# Mutating a helical minibinder against a sigma factor

## The starting interface

The target was a Sigma-70 family RNA polymerase sigma factor, possibly one domain of it.

Target sequence: MAHEQPVDAAGFDAAVHAESGRLFAVAYSILRDVQEAEDAVQDTMEQAWHSWGALRDPSKRGAWLRQICVRRAIRSRRRLLPRLWLAESGTVQGQPASDPDPDLDRGYRRLTPQQRAVVTLHYEYGYTLDECASLIGCQPGTARSHLARALASLRKELNYG

Starting binder: MIKIFIKFREKFLYIKIFLALAKDDSGIKEVIEELYKKAKKLKDEFEEKFDKGDDDDGELKKELKELEKLFEKAKKIFKKK

Here is the predicted structure of the unmutated complex.
């Protein structure tokens, strides 16, 4: 009998199928890059496979996967920053031809990855700021600062447009 | 499909940000409440269709356009102060 081995069940395949699109959505909200978001989702699934046997409560699997994905997205973004000029050359397919909300999109993309993570986790996913801090790996005061700075920047973008 | 789902999630996030920025503006409160309710309802419909793998998004696209119009109206009122 395998303890920490995957109790291999259709359950893992079903969870992967059910969650992959949602995991991509949260990773993309943080990273704003299709390839980086796909990479974060793949990393999430690899880690989840190795730990699948430890998760006993099927109803908590989605939240568990999301937490892994958020942490992977934040760490992946930091490794890519050293190539600033090439990373901005618009390699993402589907260039925005016409965005009806360019002021908020422009402002959101200018946020740091930590700021985008706090904004997304708090407003879209309903995490408290303490929970955001835990997911990101920072102090609650830092998470509050990220949010305050992000909102100030985004308000400036609305007034400028 | 995944593209329309991502587009909707992006719009929903921007609406939530706007609501946070406008929360203390009493002159726009009713528009803010209408915007939130409509956005939340559409979010639930998108996620349900996405979970079922339903790729018929024609009605969802129509509802998203209506939400975008309401959001632009709310932003216009907010900027006028």
């Amino acid at each position: 009998m395998a303890h920490e081995q995957p109790v291999d069940a259709a359950g893992f395949d079903a969870a992967v199928h059910a969650e992959s699109g949602r995991l991509f959505a949260v990773a993309y909200s943080i990273l704003r890059d299709v390839q980086e978001a796909e990479d974060a989702v793949q990393d999430t699934m690899e880690q989840a496979w190795h730990s699948w046997g430890a998760l006993r409560d099927p109803s908590k699997r989605g939240a568990w996967l999301r937490q892994i994905c958020v942490r992977r997205a934040i760490r992946s973004r930091r490794r890519l920053l050293p190539r600033l000029w090439l990373a901005e050359s618009g390699t993402v397919q589907g260039q925005p031809a016409s965005d009806p909300d360019p002021d908020l999109d422009r402002g959101y993309r200018r946020l740091t990855p930590q700021q985008r993570a706090v904004v997304t986790l708090h407003y879209e996913y309903g995490y408290t700021l303490d929970e955001c801090a835990s997911l990101i790996g920072c102090q609650p005061g830092t998470a509050r600062s990220h949010l305050a700075r992000a909102l100030a920047s985004l308000r400036k973008e609305l007034n400028y447009g | 499909m995944i593209k329309i789902f991502i587009k909707f999630r992006e719009k929903f996030l921007y609406i939530k940000i706007f609501l946070a920025l406008a929360k203390d503006d009493s002159g726009i409160k009713e528009v803010i409440e209408e915007l939130y309710k409509k956005a939340k309802k559409l979010k639930d419909e998108f996620e349900e269709k996405f979970d079922k793998g339903d790729d018929d998004d024609g009605e969802l696209k129509k509802e998203l356009k209506e939400l975008e119009k309401l959001f632009e109206k709310a932003k216009k009122i907010f900027k006028k102060k």

Every structure and binding outcome here was computed, and nothing was measured.

The 81-residue binder had three helices. Helix 1 made most of the contacts: its Ile6 lay against target Phe24, Ala25 and Tyr28, while its Leu13, Tyr14, Ile17 and Leu21 covered a largely hydrophobic surface including target Leu104, Tyr108, Val119, Leu151 and Leu154. Helix 2 formed salt bridges with target Arg22, and helix 3 reached target Asp101, Asp103 and Leu158. Each mutant was made from, and compared with, the best design so far, called the parent.

## Helix 1 and the flanking helices

With I6W, I17Y and D51I, predicted affinity fell sharply. The mutant could not be placed reliably on the target. Larger rings at two hydrophobic contacts may have crowded the interface, and binder Ile51 could not replace the salt bridge to target Arg22.

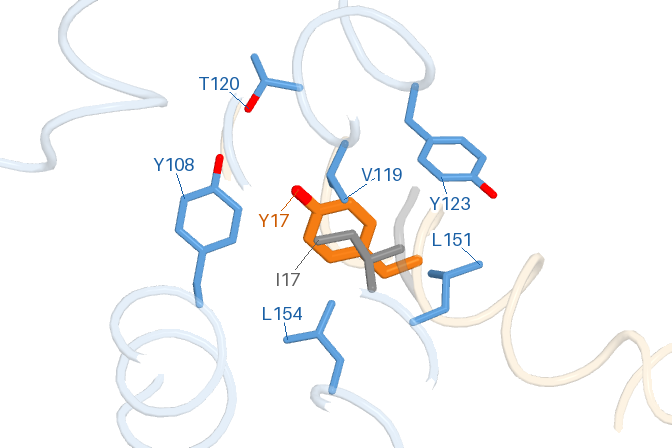
I17Y near target Tyr108, Val119 and Leu154, with the old side chain gray, the new one orange and target residues blue. These views use one predicted model apiece and draw its polar contacts as dashes; the text follows the consensus of the predictions, so the two can differ.

The F5I, F12G mutant was a poorer predicted binder. Binder Phe5 had only grazed target Gly21 and Ala25, and Ile5 lost even that. Position 12 made no lasting contact either way, but glycine may have destabilized the helix.

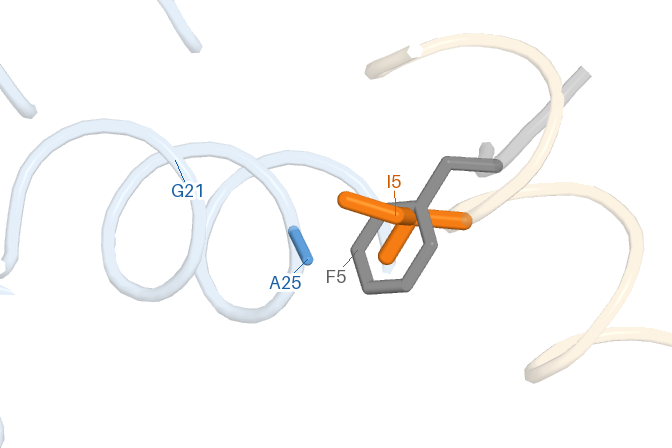
F5I beside target Gly21 and Ala25.

E47D with F71W ranked worse. Binder Asp47 kept the salt bridge to target Arg22, and Trp71 still rested on target Leu104. Binder Lys79 left target Leu158, but other contacts formed, so the decline had no clear explanation.

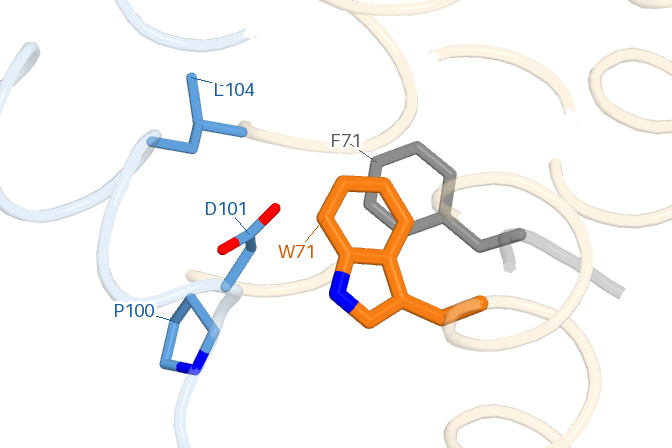
F71W beside target Pro100, Asp101 and Leu104.

E10Q and K16R together raised predicted affinity. Binder Glu10 had paired with target Arg32 but also sat near target Asp99 and Asp105. Neutral Gln10 gave up the salt bridge, probably relieved that repulsion, and lay against target Tyr28 and Arg32. Binder Arg16 kept the contact with target Tyr123 and added a hydrogen bond to its backbone. This mutant became the parent.

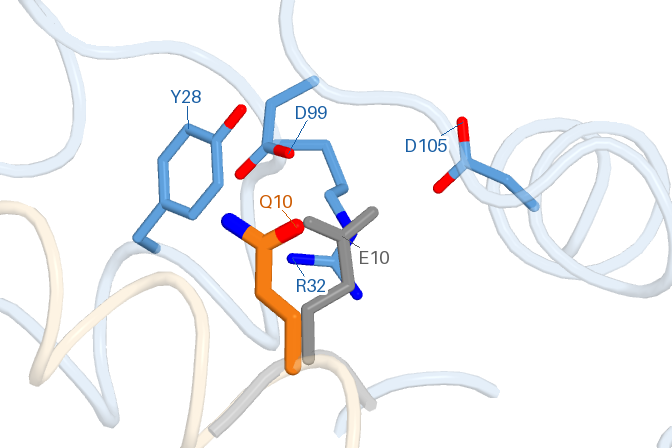
E10Q among target Tyr28, Arg32, Asp99 and Asp105.

L13A with L21F was predicted to impair binding severely. Binder Ala13 no longer reached target Tyr108 or Val119, probably leaving a hydrophobic gap. Binder Phe21 kept leucine's partners and added target Leu158, while binder Tyr14 lost its hydrogen bond to target Asp105.

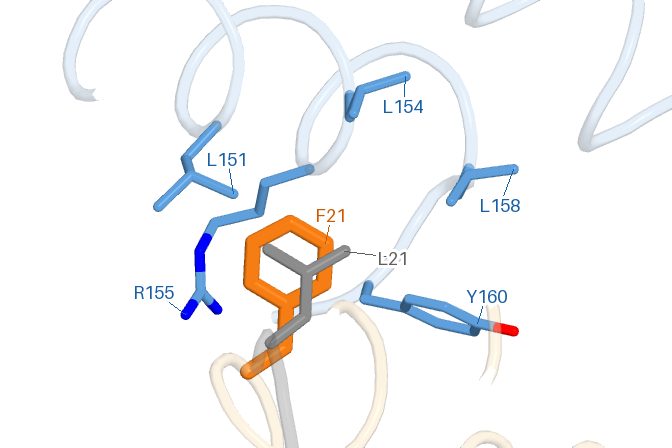
L21F among target Leu151, Leu154, Arg155 and Leu158.

R9S plus F78Y gave a better predicted binder. Binder Ser9 replaced arginine's salt bridge to target Glu124 with a hydrogen bond, and binder Lys43 gained one to the same residue's backbone. Binder Tyr78 stayed against target Leu158. A short polar side chain may have suited position 9, though its share of the gain was unknown. Both mutations were carried forward.

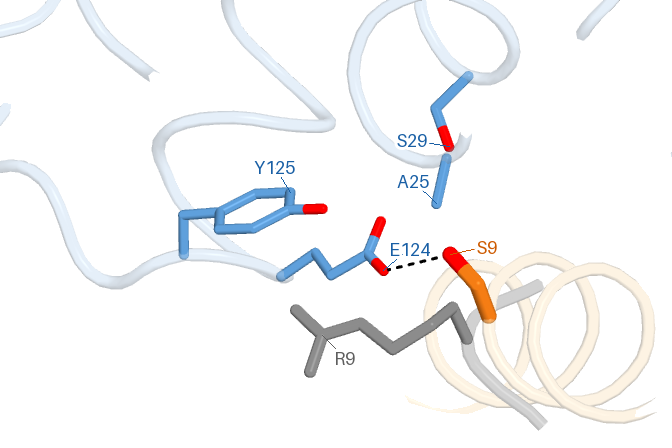
R9S near target Ala25, Ser29, Glu124 and Tyr125.

## The Arg22 edge and the central helix

I2L with F50Y left predicted affinity essentially unchanged. Binder Leu2 touched target Gly21 as isoleucine had. Binder Tyr50 added hydrogen bonds to the backbone of target Ala18, Gly21 and Arg22, which may only have repaid the cost of displacing water. The parent was retained.

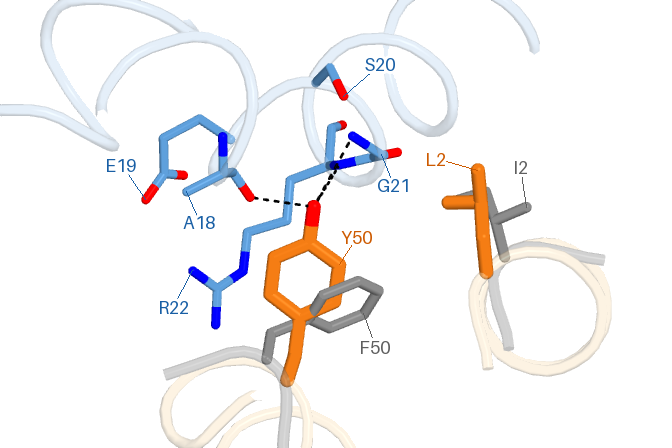
F50Y and I2L near target Ala18, Gly21 and Arg22.

The I2L, L13F, E47I mutant ranked far worse. Binder Leu2 moved to target Phe24, and Ile47 forfeited the salt bridge to target Arg22. Binder Phe13 still met target Tyr108 and Val119, but its bulk may have disturbed the helix's seating, since binder Ser9 lost its bond to target Glu124.

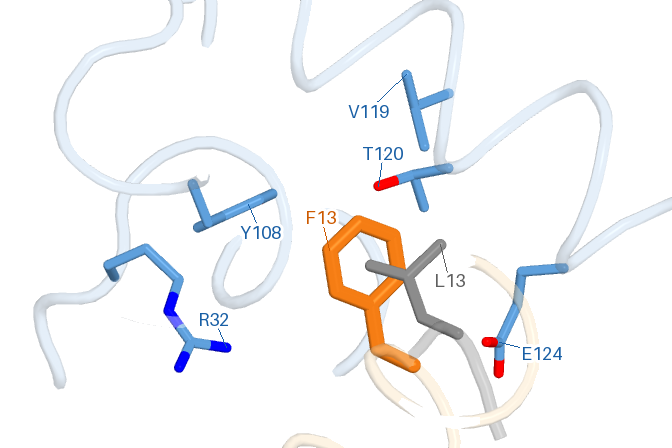
L13F among target Tyr108, Val119, Thr120 and Glu124.

Predicted affinity dropped steeply with R16V, K75V and Y78M, and the binder shifted. Its Val16 could not hydrogen-bond to the backbone of target Tyr123, its Val75 lost the salt bridge to target Asp101, and its Met78 left target Leu158. No single loss could be blamed.

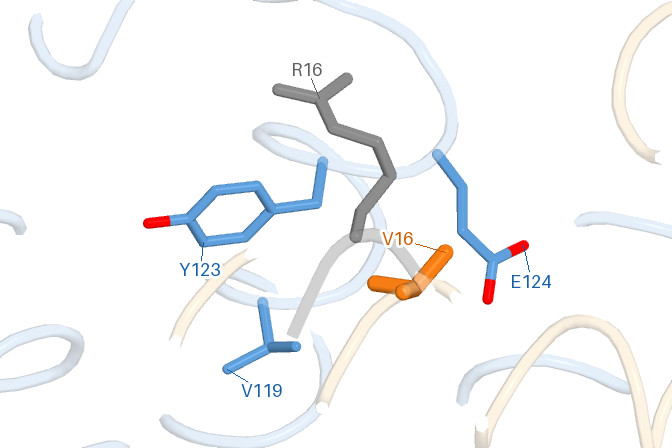
R16V beside target Val119, Tyr123 and Glu124.

K11N, F12P and E72L made a much poorer predicted binder, with no dependable placement on the target. In the parent, binder Lys11 had paired with target Asp101, Glu72 had sat near that same acid, and Phe12 had touched target Glu124. Proline lacks the backbone NH that a helix needs, so it plausibly distorted helix 1.

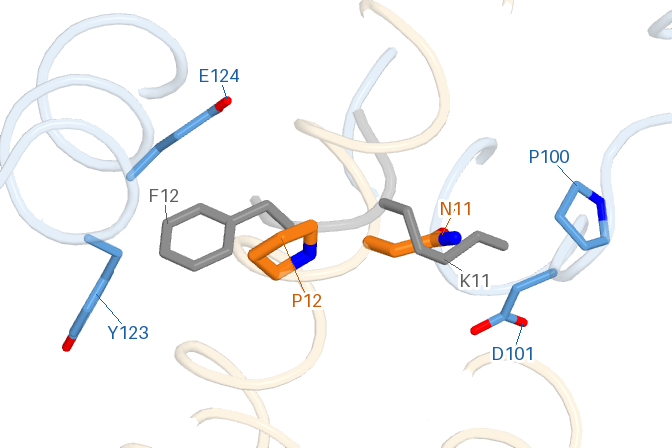
K11N and F12P near target Asp101, Tyr123 and Glu124.

F5L, L21D and F50E were predicted to impair binding greatly, and the binder moved on the target. Its Leu5 and Glu50 both lost touch with target Arg22. Binder Asp21 abandoned target Leu151 and Leu154 and only brushed Arg155, as expected for a charge introduced at a hydrophobic patch.

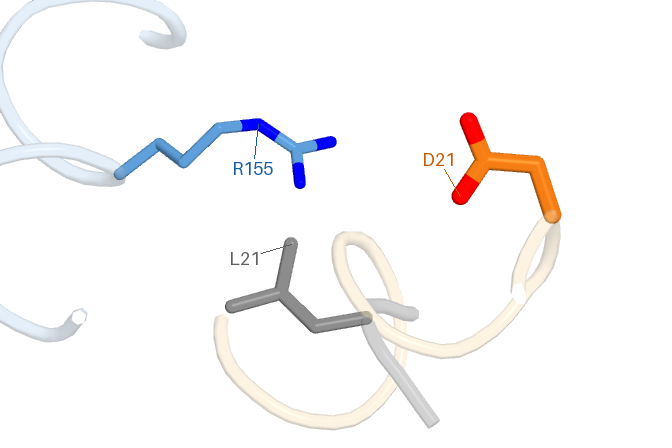
L21D near target Arg155, with the old binder laid onto the new pose.

The F5D, R16W, L21F mutant ranked worse. Binder Asp5 lost phenylalanine's packing against target Arg22 and Ala25. Binder Trp16 hydrogen-bonded to target Glu124 in place of the Tyr123 backbone, and Phe21 again reached target Leu158. The added contacts apparently did not offset the losses, which included binder Ser9's hydrogen bond.

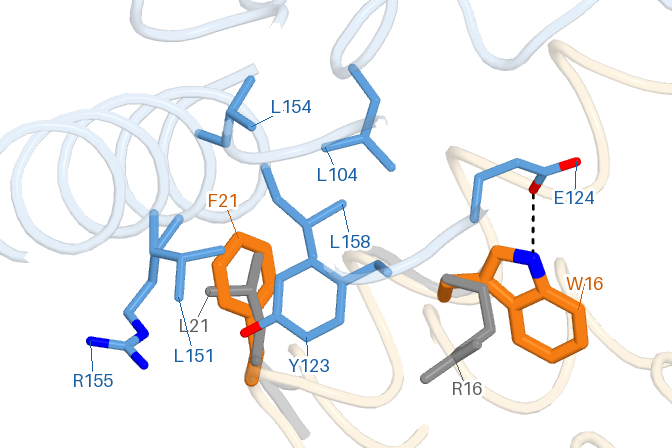
L21F and R16W near target Tyr123, Glu124, Leu151 and Leu158.

With Y14W and I17F, predicted affinity fell heavily and no trustworthy complex emerged. Binder Tyr14 had hydrogen-bonded to target Arg32 and Asp105, and Ile17 had nestled among target Tyr108, Val119 and Leu154. Tryptophan removed the hydroxyl, and both replacements were probably too bulky.

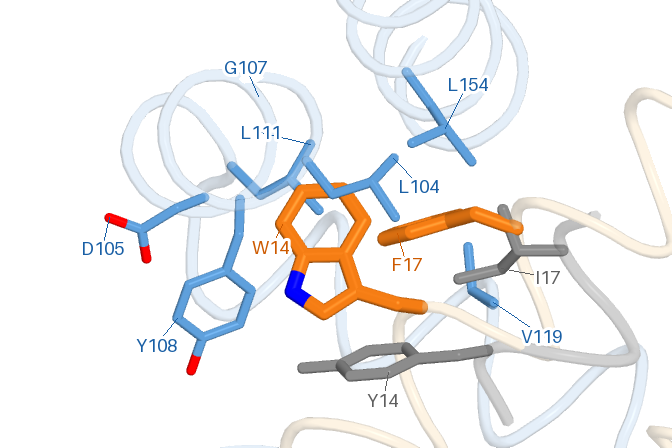
Y14W and I17F near target Asp105, Tyr108, Val119 and Leu154.

## The Phe24 patch and the periphery

I2L, I6A and K75E were predicted to improve binding. Binder Leu2 moved from target Gly21 to Phe24 and Tyr28, while the smaller Ala6 met target Phe24 and Ala25. Binder Glu75 gave up the salt bridge to target Asp101. I2L had brought no gain in its earlier combinations, so the room made by Ala6 may have let this end settle better. This mutant became the parent.

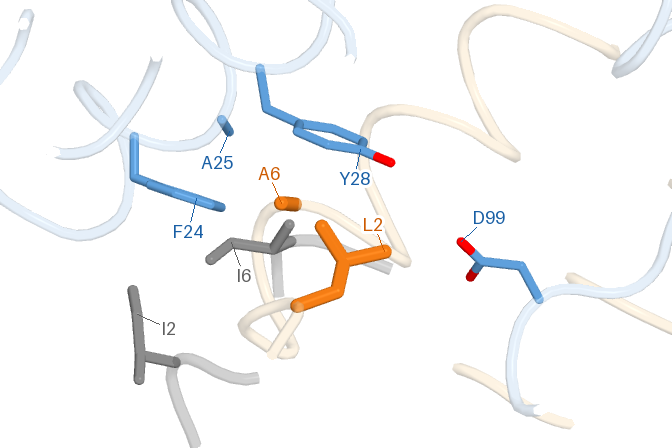
I2L and I6A near target Phe24, Ala25 and Tyr28, with the old binder laid onto the new pose.

L67V with F71M ranked level with the parent and was not kept. Binder position 67 stayed off the interface, and Met71 lost phenylalanine's contact with target Pro102, suggesting that this contact mattered little.

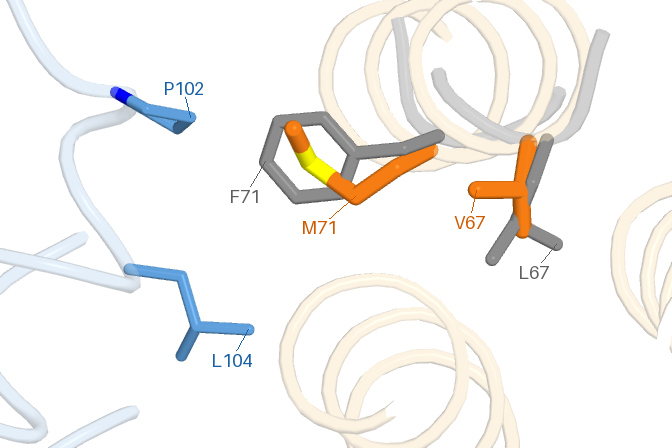
F71M and L67V with target Pro102 and Leu104.

K3L, K49M and D57I lowered predicted affinity. Binder Lys3 had lain against target Phe24, which Leu3 only skimmed. Binder positions 49 and 57 made no steady contact before or after, so any effect of making them hydrophobic was probably indirect.

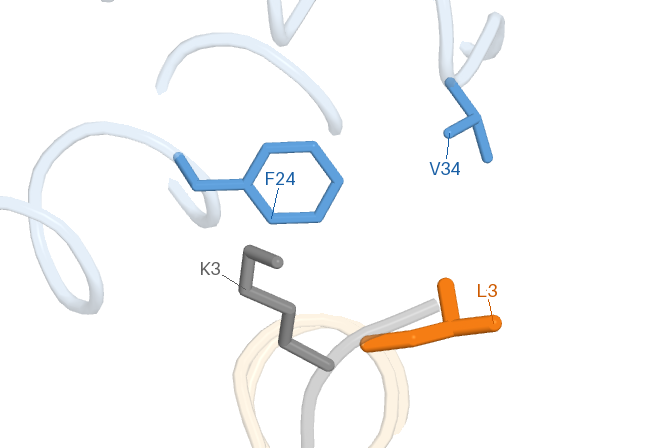
K3L near target Phe24 and Val34.

The M1Y, E47Q mutant was a poorer predicted binder. Binder Tyr1 lost a faint contact with target Val34, and Gln47 remained at the fringe of target Arg22. Removing a negative charge near that arginine may have mattered, but the contacts explained little.

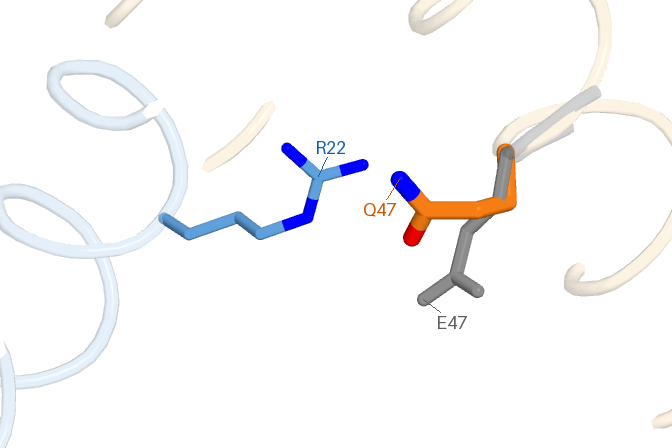
E47Q beside target Arg22.

A20S, D51V and K81L ranked far worse. Binder Ser20 still touched target Tyr123 but brought a hydroxyl to a hydrophobic contact. Binder Val51 lost the salt bridge to target Arg22, a plausible cost, and Leu81 lost a marginal contact with target Asn159.

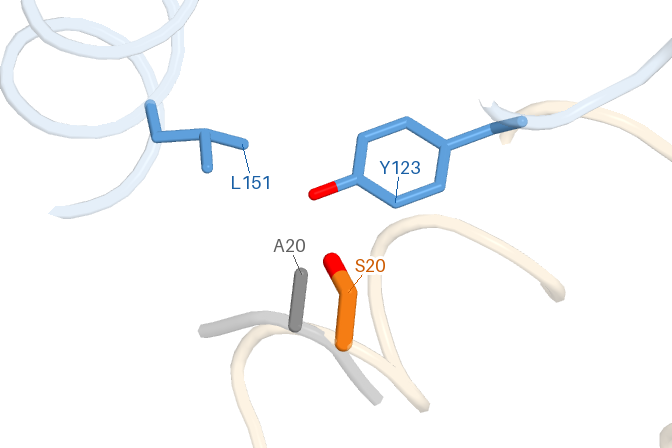
A20S beside target Tyr123 and Leu151.

## What the target wants

The best design carried I2L, I6A, R9S, E10Q, K16R, K75E and F78Y. It ranked far better than the start and had a confidently predicted interface.

Final binder: MLKIFAKFSQKFLYIRIFLALAKDDSGIKEVIEELYKKAKKLKDEFEEKFDKGDDDDGELKKELKELEKLFEKAEKIYKKK

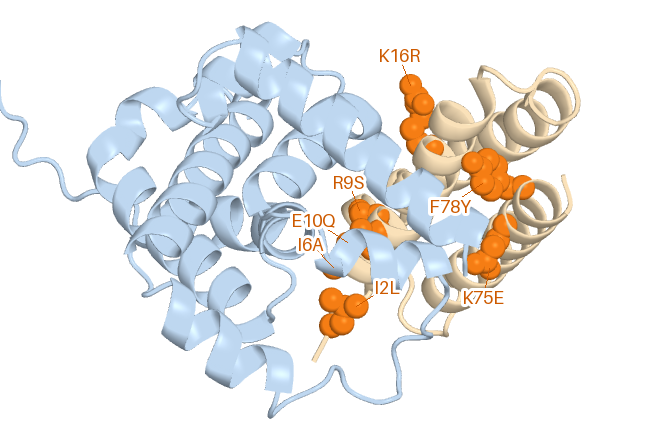
The final complex, with the target pale blue, the binder pale orange and side chains that differ from the start as orange spheres.

No mutation was tested alone, so these preferences were inferred from combinations. The predictions favored an intact helix 1 with medium aliphatic side chains at binder Leu13, Ile17 and Leu21, facing target Tyr108, Val119, Leu151 and Leu154. They also favored keeping binder Tyr14 for hydrogen bonds to target Arg32 and Asp105, with binder Arg16 and a small Ala20 against target Tyr123.

Around target Phe24 and Ala25, the preferred binder combination was Leu2, Lys3, Phe5 and a small Ala6. Neutral polar Ser9 and Gln10 suited the charged region around target Glu124 and Arg32. At the flanks, the predictions favored an acid at binder position 51 for target Arg22 and an aromatic at 78 for target Leu158.

The changes to avoid, by these predictions, were larger rings at binder positions 6, 13, 14, 17 and 21, alanine at 13, a charge at 21, glycine or proline at 12, and hydrophobic replacements for Asp51. Extra contacts did not guarantee better predicted binding, and every improved mutant had given up a salt bridge.